# Reading the interface between a minibinder and FlhD

A leucine on a helix of the flagellar transcriptional regulator FlhD meets the starting binder in two ways: its backbone hydrogen-bonds to a strand, and two valines from a helix rest against it. FlhD from Wigglesworthia glossinidia brevipalpis is the target, and the design is an 83-residue minibinder.

Target sequence: MSNDNILKNIHEINLSYLLLAQELIKQDKKVASFRLGVCEDTLNKISKLSLSELIKLGAINQLICLLRLDDEKVINCLTRESRVDELQQVHTGIMLSTQLLRSHKSNSNHALKE

Starting design: SRRARRQARALAARFRRMGARGVRARRDERGFTVLSALVQLDPDEVVEPDFAVDLEEPLSDEVLRVAIRVVNNLLAEARRRRQ

Computed backbone of the complex, before any changes:
Amino acid sequence: MSNDNILKNIHEINLSYLLLAQELIKQDKKVASFRLGVCEDTLNKISKLSLSELIKLGAINQLICLLRLDDEKVINCLTRESRVDELQQVHTGIMLSTQLLRSHKSNSNHALKE
Amino acid sequence: SRRARRQARALAARFRRMGARGVRARRDERGFTVLSALVQLDPDEVVEPDFAVDLEEPLSDEVLRVAIRVVNNLLAEARRRRQ
Repeated sequence: MSNDNILKNIHEINLSYLLLAQELIKQDKKVASFRLGVCEDTLNKISKLSLSELIKLGAINQLICLLRLDDEKVINCLTRESRVDELQQVHTGIMLSTQLLRSHKSNSNHALKE
Repeated sequence: SRRARRQARALAARFRRMGARGVRARRDERGFTVLSALVQLDPDEVVEPDFAVDLEEPLSDEVLRVAIRVVNNLLAEARRRRQ
């Protein structure tokens, strides 16, 4: 019972993520890379997928996006009580972008196109 | 092809009945039909989601449902902005 609901939610999150990715790429590929935490080579492949292909890719039973909040420092930054809202958003963006650069270097060392 | 034109017209009519201001169709570099639904969010902002679909085959219910959901979500946003 609840497992079917979890899988349904995973598939809906996956599809929504892919649709958002295509819309962001349409607007500005570099902004899409920043907001999604995904390198441009992968975005190029995503931008060319048909709706049927997006649905099929999203139907896997694992989330296709990673929780970028996997660092206690990022979580602490977002949950601090006293902050200026605009500055916290900029600071969080810088921290997540740093994580993207580390992932990009590792991916480039393996020469994977995905 | 006759099937592709019929399906494109039917989906375009569906989007217009839902409230889209217009629908465009073009072919992409891979040969898919790209349907673009024009949605007026407010007097100053228009968004135009694209749907790359293979209209040489019957559209699956799931593909159709997803396309309708995307357009419907934008139309809901337009209603919120007017209120």

That leucine is target Leu51, which forms a nonpolar patch with target Leu15 and Ile55. The site also includes the charged target residues Glu12, Glu23, Lys26, Lys48 and Glu53. Below, any residue not marked as the target's belongs to the binder.

All structures and outcomes are computed, with a model's judgment of the interface standing in for an assay. Each variant is made from the running best, initially the starting design, and compared with it.

## Glutamate in place of Asp61, alanine in place of Arg69

Problem: In helix 2, Asp61 has no steady target contact and Arg69 grazes target Glu12. Do such peripheral residues matter?

Solution: The variant is predicted to bind worse and is dropped. It cannot be placed reliably on the target, so its contacts offer no explanation.

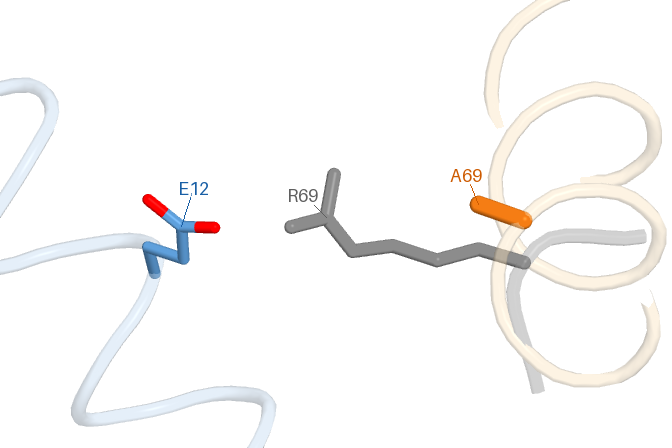
Alanine in place of Arg69 near target Glu12, with the old side chain gray, the new one orange and the target blue. Dashes in these pictures mark polar contacts in a single prediction; the text goes by what most predictions agree on, which may be fewer bonds.

## Phenylalanine in place of Val53, threonine in place of Ser60

Problem: Val53, on strand 4, only just reaches target Leu51, while loop residue Ser60 makes no lasting contact. What do larger side chains do here?

Solution: Predicted binding is slightly improved, and both mutations enter the running best. Phe53 packs against target Leu51, while Thr60 stays out of contact. The ring may cover the leucine more fully than valine can, though its effect is not isolated.

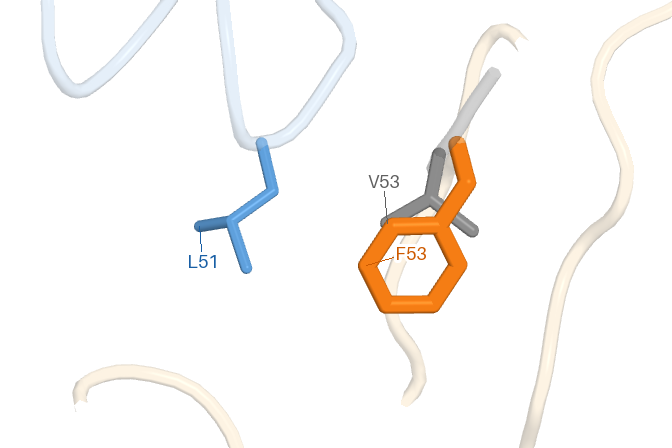
Phenylalanine in place of Val53 beside target Leu51, with the old binder overlaid on the new pose.

## Tyrosine in place of Phe32, threonine in place of Ala52

Problem: Phe32, on strand 2, rests on target Ser50, and Ala52, on strand 4, shares a backbone hydrogen bond with target Leu51. How do two added hydroxyls fare?

Solution: The variant ranks slightly lower and is set aside. Both contacts persist, Thr52 also meets target Ser50, and Glu29 gains a salt bridge to target Lys48. These contacts do not explain the dip.

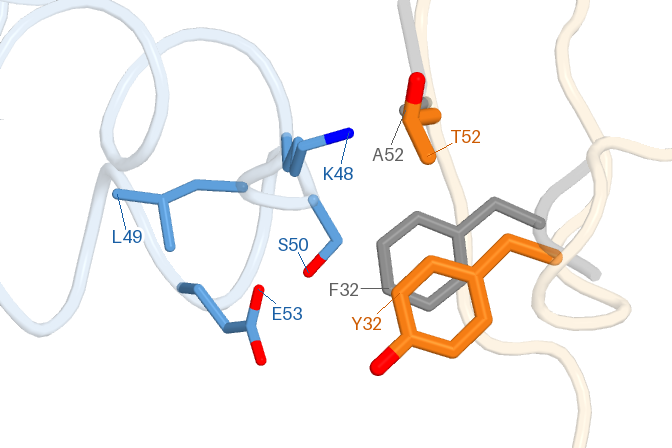
Tyrosine in place of Phe32 and threonine in place of Ala52, with target Lys48, Leu49, Ser50 and Glu53.

## Tyrosine in place of Asp50, threonine in place of Ala52

Problem: On strand 4, Asp50 lies against target Lys26 in a salt bridge, and Ala52 bonds to the backbone of target Leu51. What follows when a ring replaces the charge?

Solution: Predicted binding is reduced, so neither mutation stays. Tyr50 touches target Lys26 without the salt bridge, and Thr52 adds contact with target Leu49 and Ser50. Glu48 and Glu29 gain bridges to target Lys26 and Lys48 respectively, while Arg30 stops packing against the latter. Losing Asp50's charge plausibly outweighs the gains.

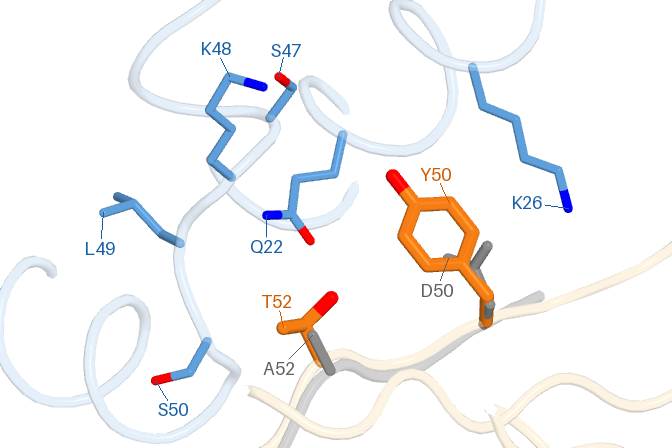
Tyrosine in place of Asp50 and threonine in place of Ala52, with target Lys26, Lys48, Leu49 and Ser50.

## Aspartate in place of Arg30, asparagine in place of Phe32

Problem: Loop residue Arg30 lies along target Lys48, hydrogen-bonds to its backbone and forms a salt bridge with target Glu53. Phe32 covers target Ser50. How do short polar residues compare?

Solution: This is a poorer predicted binder, and it is discarded. Asp30 keeps only the packing, Asn32 merely brushes target Lys48, and Glu62 leaves target Ile55. Aspartate cannot pair with a glutamate, which probably contributes.

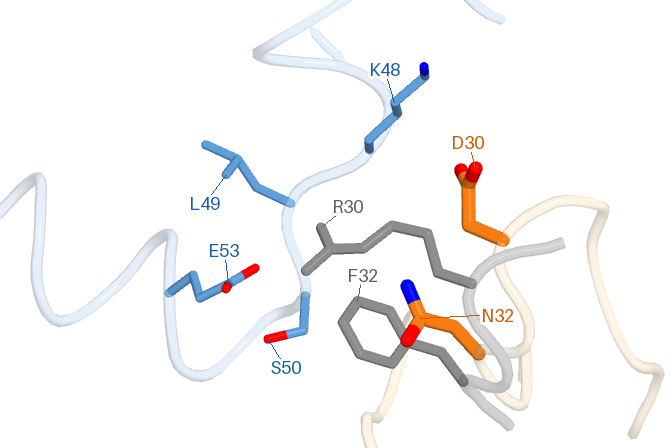
Aspartate in place of Arg30 and asparagine in place of Phe32, with target Lys48, Ser50 and Glu53.

## Leucine in place of Arg30, valine in place of Asp50

Problem: Arg30 engages target Lys48 and Glu53, and Asp50 pairs with target Lys26. Can nonpolar side chains serve here?

Solution: The variant ranks far lower and is dropped. No dependable pose emerges, perhaps because two salt bridges disappear at once.

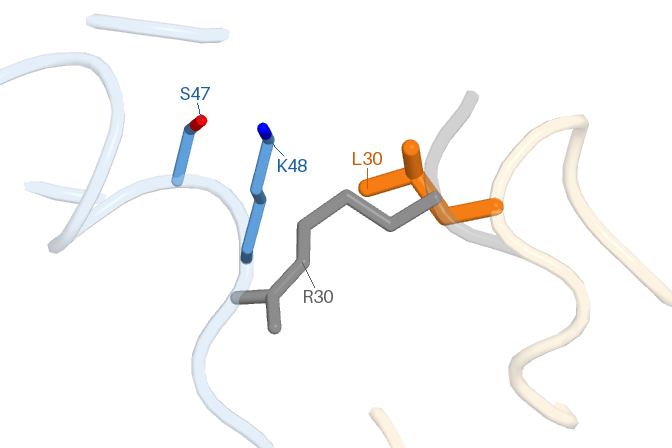
Leucine in place of Arg30 near target Ser47 and Lys48, with the old binder overlaid on the new pose.

## Leucine in place of Phe32, tyrosine in place of Val66

Problem: Phe32 touches target Ser50, and Val66, in helix 2, nestles among target Leu15, Leu51 and Ile55. What happens when one position loses a ring and the other gains one?

Solution: Predicted binding is greatly reduced, and the running best stands. The pose is uncertain. Tyrosine may be too bulky and polar for the patch, although Leu32 could share the blame.

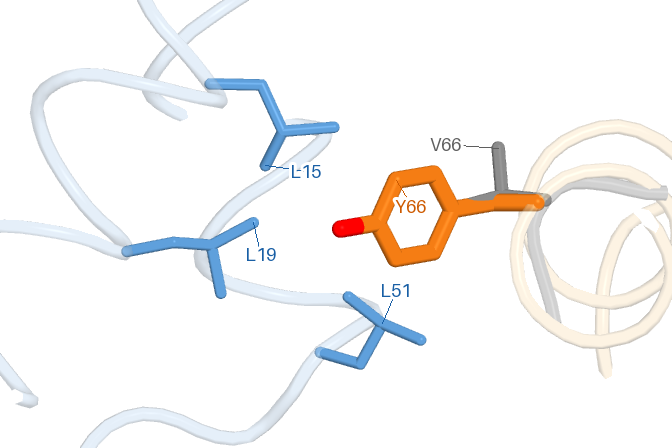
Tyrosine in place of Val66 near target Leu15, Leu19 and Leu51, with the old binder overlaid on the new pose.

## Glutamine in place of Phe32, leucine in place of Val70

Problem: Phe32 sits on target Ser50, while Val70, in helix 2, skims target Leu19. What do an amide and a longer nonpolar side chain bring?

Solution: The pair is predicted to be severely damaging and is not kept. Without a trustworthy pose, lost ring packing and crowding by Leu70 are both only guesses.

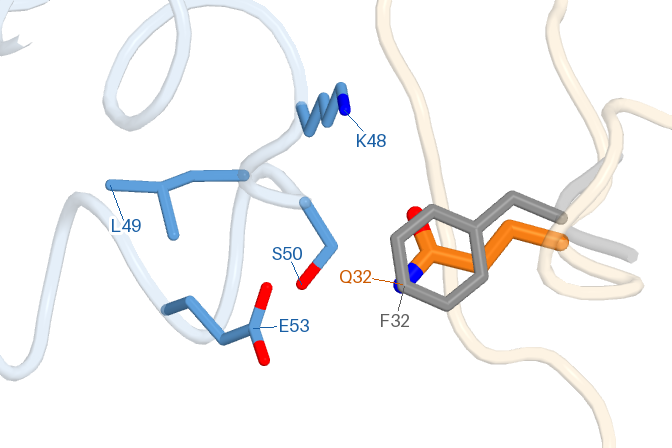
Glutamine in place of Phe32, with target Lys48, Leu49, Ser50 and Glu53.

## Glycine in place of Asp50, methionine in place of Ala52

Problem: Asp50 pairs with target Lys26, and Ala52 with the backbone of target Leu51. How does strand 4 respond?

Solution: The variant is predicted to bind far worse and is discarded. Its placement is unresolved. Glycine removes a charge and may loosen the strand, while methionine may crowd the backbone pairing.

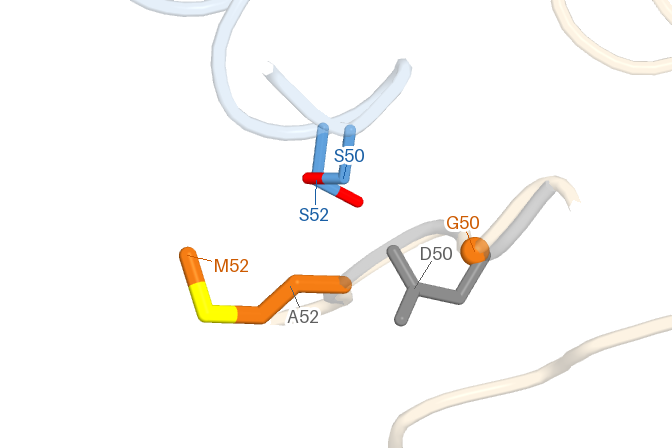
Glycine in place of Asp50 and methionine in place of Ala52, with target Ser50 and Ser52 and the old binder overlaid on the new pose.

## Leucine in place of Ala8, alanine in place of Arg69

Problem: Ala8, in helix 1, has no steady target contact, and Arg69 now grazes target Leu15. Does the ranking move?

Solution: Predicted binding is essentially unchanged, so the running best stays. Neither new residue holds a contact, and Arg30 loses its packing against target Lys48. Arg69 seems dispensable here, hinting that Glu61 contributes to the earlier loss, though the backgrounds differ.

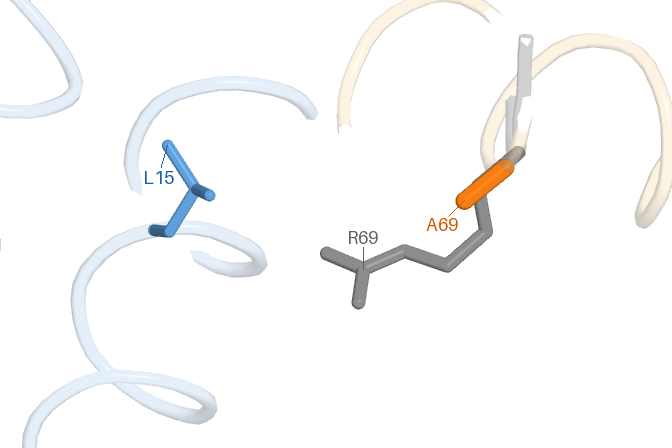
Alanine in place of Arg69 near target Leu15.

## Serine in place of Asp54, histidine in place of Val66

Problem: Loop residue Asp54 lightly touches target Ser50, and Val66 contacts target Leu15, Leu51 and Ile55. How do these polar replacements fare?

Solution: The result is a far poorer predicted binder, with no reliable pose, and it is dropped. Like tyrosine, histidine brings a polar ring to the nonpolar patch. That suggests a need for something compact and hydrophobic, though neither mutation is tested alone.

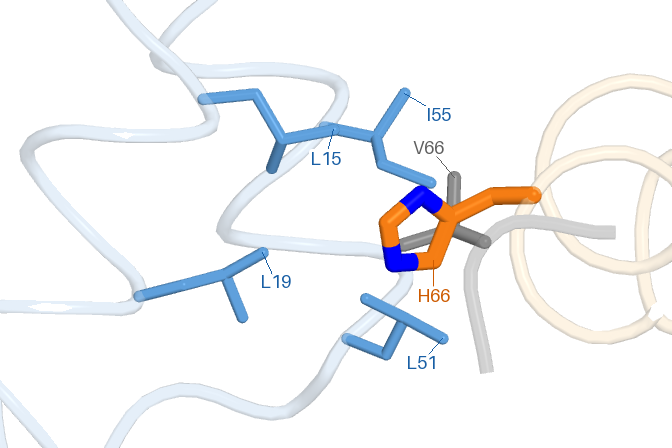
Histidine in place of Val66, with target Leu15, Leu19, Leu51 and Ile55.

## Arginine in place of Leu38, lysine in place of Val47

Problem: Neither Leu38, on strand 2, nor Val47, on strand 3, steadily touches the target. What do two positive charges do?

Solution: They are predicted to be advantageous, and both join the running best. Lys47 forms a salt bridge with target Glu23, while Arg38 finds no partner on the target. Lysine's reach and charge offer a likely reason, but Arg38 may also contribute.

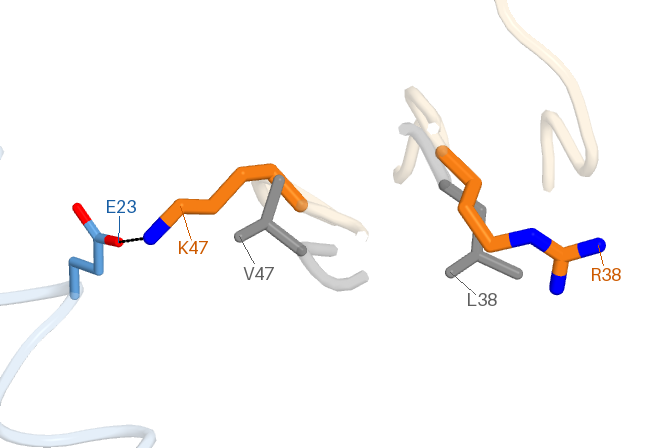
Arginine in place of Leu38 and lysine in place of Val47, with target Glu23.

## Asparagine in place of Asp28, aspartate in place of Glu56

Problem: Asp28, on strand 1, and loop residue Glu56 both lack stable target contacts. Do conservative mutations register here?

Solution: The variant is predicted to bind better and becomes the running best. Neither new residue steadily touches the target, so contacts leave the gain unexplained.

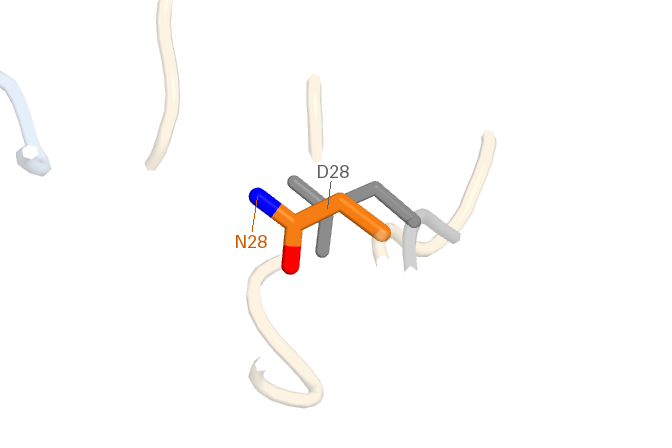
Asparagine in place of Asp28, with no target residue close enough to draw.

## Threonine in place of Ala52, phenylalanine in place of Leu75

Problem: Ala52 bonds to the backbone of target Leu51, while Leu75, in helix 2, holds no target contact. What does extra bulk do?

Solution: The pair is predicted to be tolerated, ranking about level, and is not adopted. Thr52 keeps the hydrogen bond, which needs no side chain, and touches target Ser50. At target Lys48, Glu29 gains a salt bridge as Arg30 loses packing, possibly an even trade.

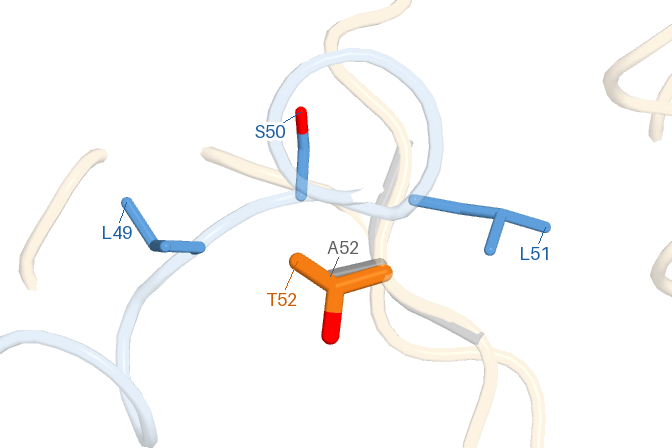
Threonine in place of Ala52, with target Leu49, Ser50 and Leu51.

## Histidine in place of Phe32, alanine in place of Ile68

Problem: Phe32 leans on target Ser50, and Ile68, in helix 2, has no regular target partner. Can another ring stand in?

Solution: Predicted binding is slightly reduced, leaving the running best as it is. His32 still meets target Ser50, but Asp50 no longer packs against target Lys26. The more polar ring may fit less well, or trimming Ile68 may unsettle the binder.

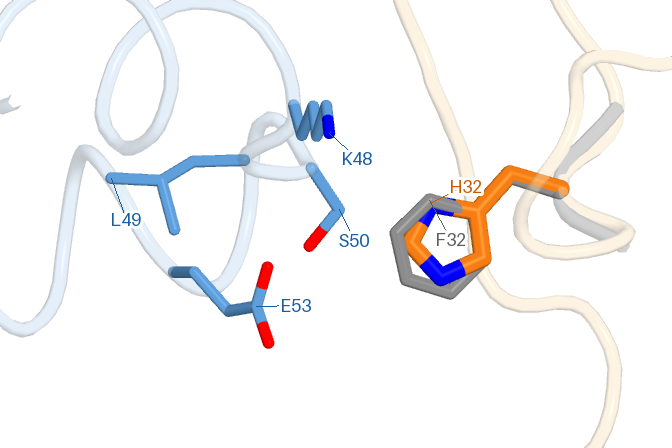
Histidine in place of Phe32, with target Lys48, Leu49, Ser50 and Glu53.

## Histidine in place of Phe32, methionine in place of Val63

Problem: Phe32 contacts target Ser50, and Val63, in helix 2, sits against target Leu51, Ser52 and Ile55. How does histidine fare with this partner?

Solution: The variant ranks far lower, lacks a credible pose and is discarded. Since the preceding His32 variant slips only slightly, suspicion falls on methionine, which may be too long for valine's space.

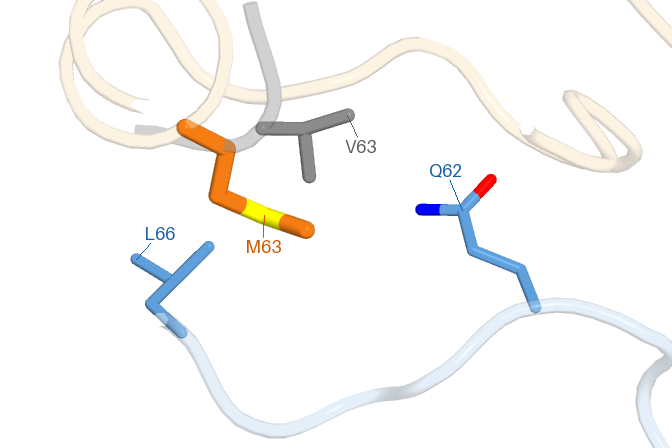
Methionine in place of Val63 near target Gln62 and Leu66, with the old binder overlaid on the new pose.

## Leucine in place of Phe51, valine in place of Ala52

Problem: On strand 4, Phe51 brushes target Leu51, and Ala52 bonds to that residue's backbone. What do branched side chains change?

Solution: Predicted binding is about the same, and neither mutation is kept. Binder Leu51 packs against target Leu51, and Val52 retains the hydrogen bond while touching target Leu49 and Ser50. Glu29 also pairs with target Lys48. Losses may offset these gains: Val63 leaves target Ile55, Val66 leaves target Leu51, and Arg24 nears the like-charged target Lys26.

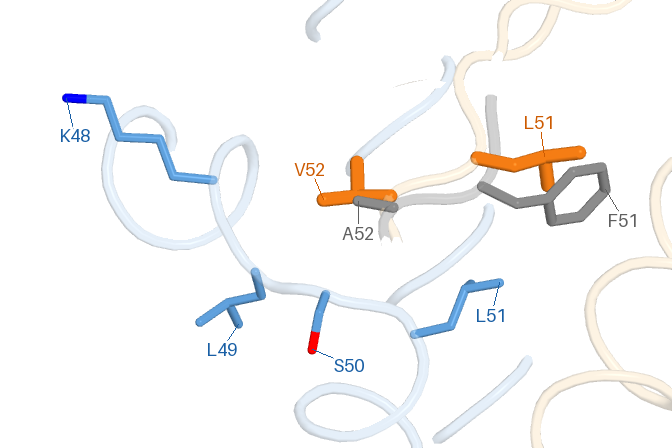
Leucine in place of Phe51 and valine in place of Ala52, with target Lys48, Leu49, Ser50 and Leu51.

## The overall best design

Final sequence: SRRARRQARALAARFRRMGARGVRARRNERGFTVLSARVQLDPDEVKEPDFAFDLDEPLTDEVLRVAIRVVNNLLAEARRRRQ

This design carries Asn28, Arg38, Lys47, Phe53, Asp56 and Thr60, and is predicted to bind far better than the start. Its modelled interface is moderately confident and also shows Arg69 in a salt bridge with target Glu12.

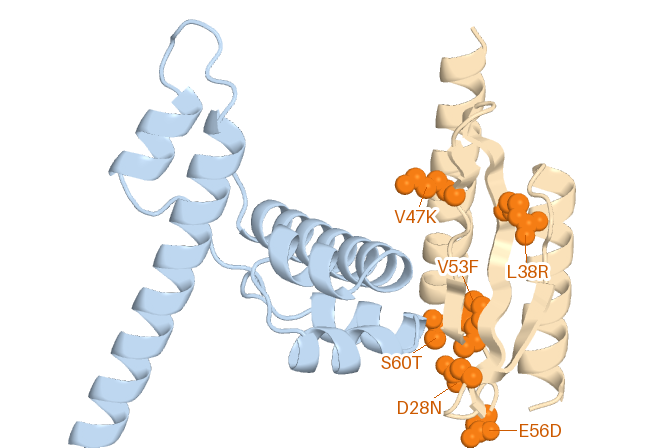
The whole final complex, with the target pale blue, the binder pale orange and side chains that differ from the start as orange spheres.

## What FlhD wants from a binder

The predictions favor compact nonpolar side chains, Val63 and Val66, against the patch of target Leu15, Leu51 and Ile55, with Phe53 alongside. Position 52 bonds to the backbone of target Leu51 and accepts alanine, threonine or valine. Over target Ser50, no variant replacing Phe32 does as well as the running best.

Around this core, they favor complementary charges: Arg30 for target Glu53, Asp50 for target Lys26 and Lys47 for target Glu23. Because mutations come in pairs, these assignments remain inferences. With that caution, the predictions argue against polar rings at position 66, methionine at 63, nonaromatic residues at 32, and giving up the native charge at 30 or 50.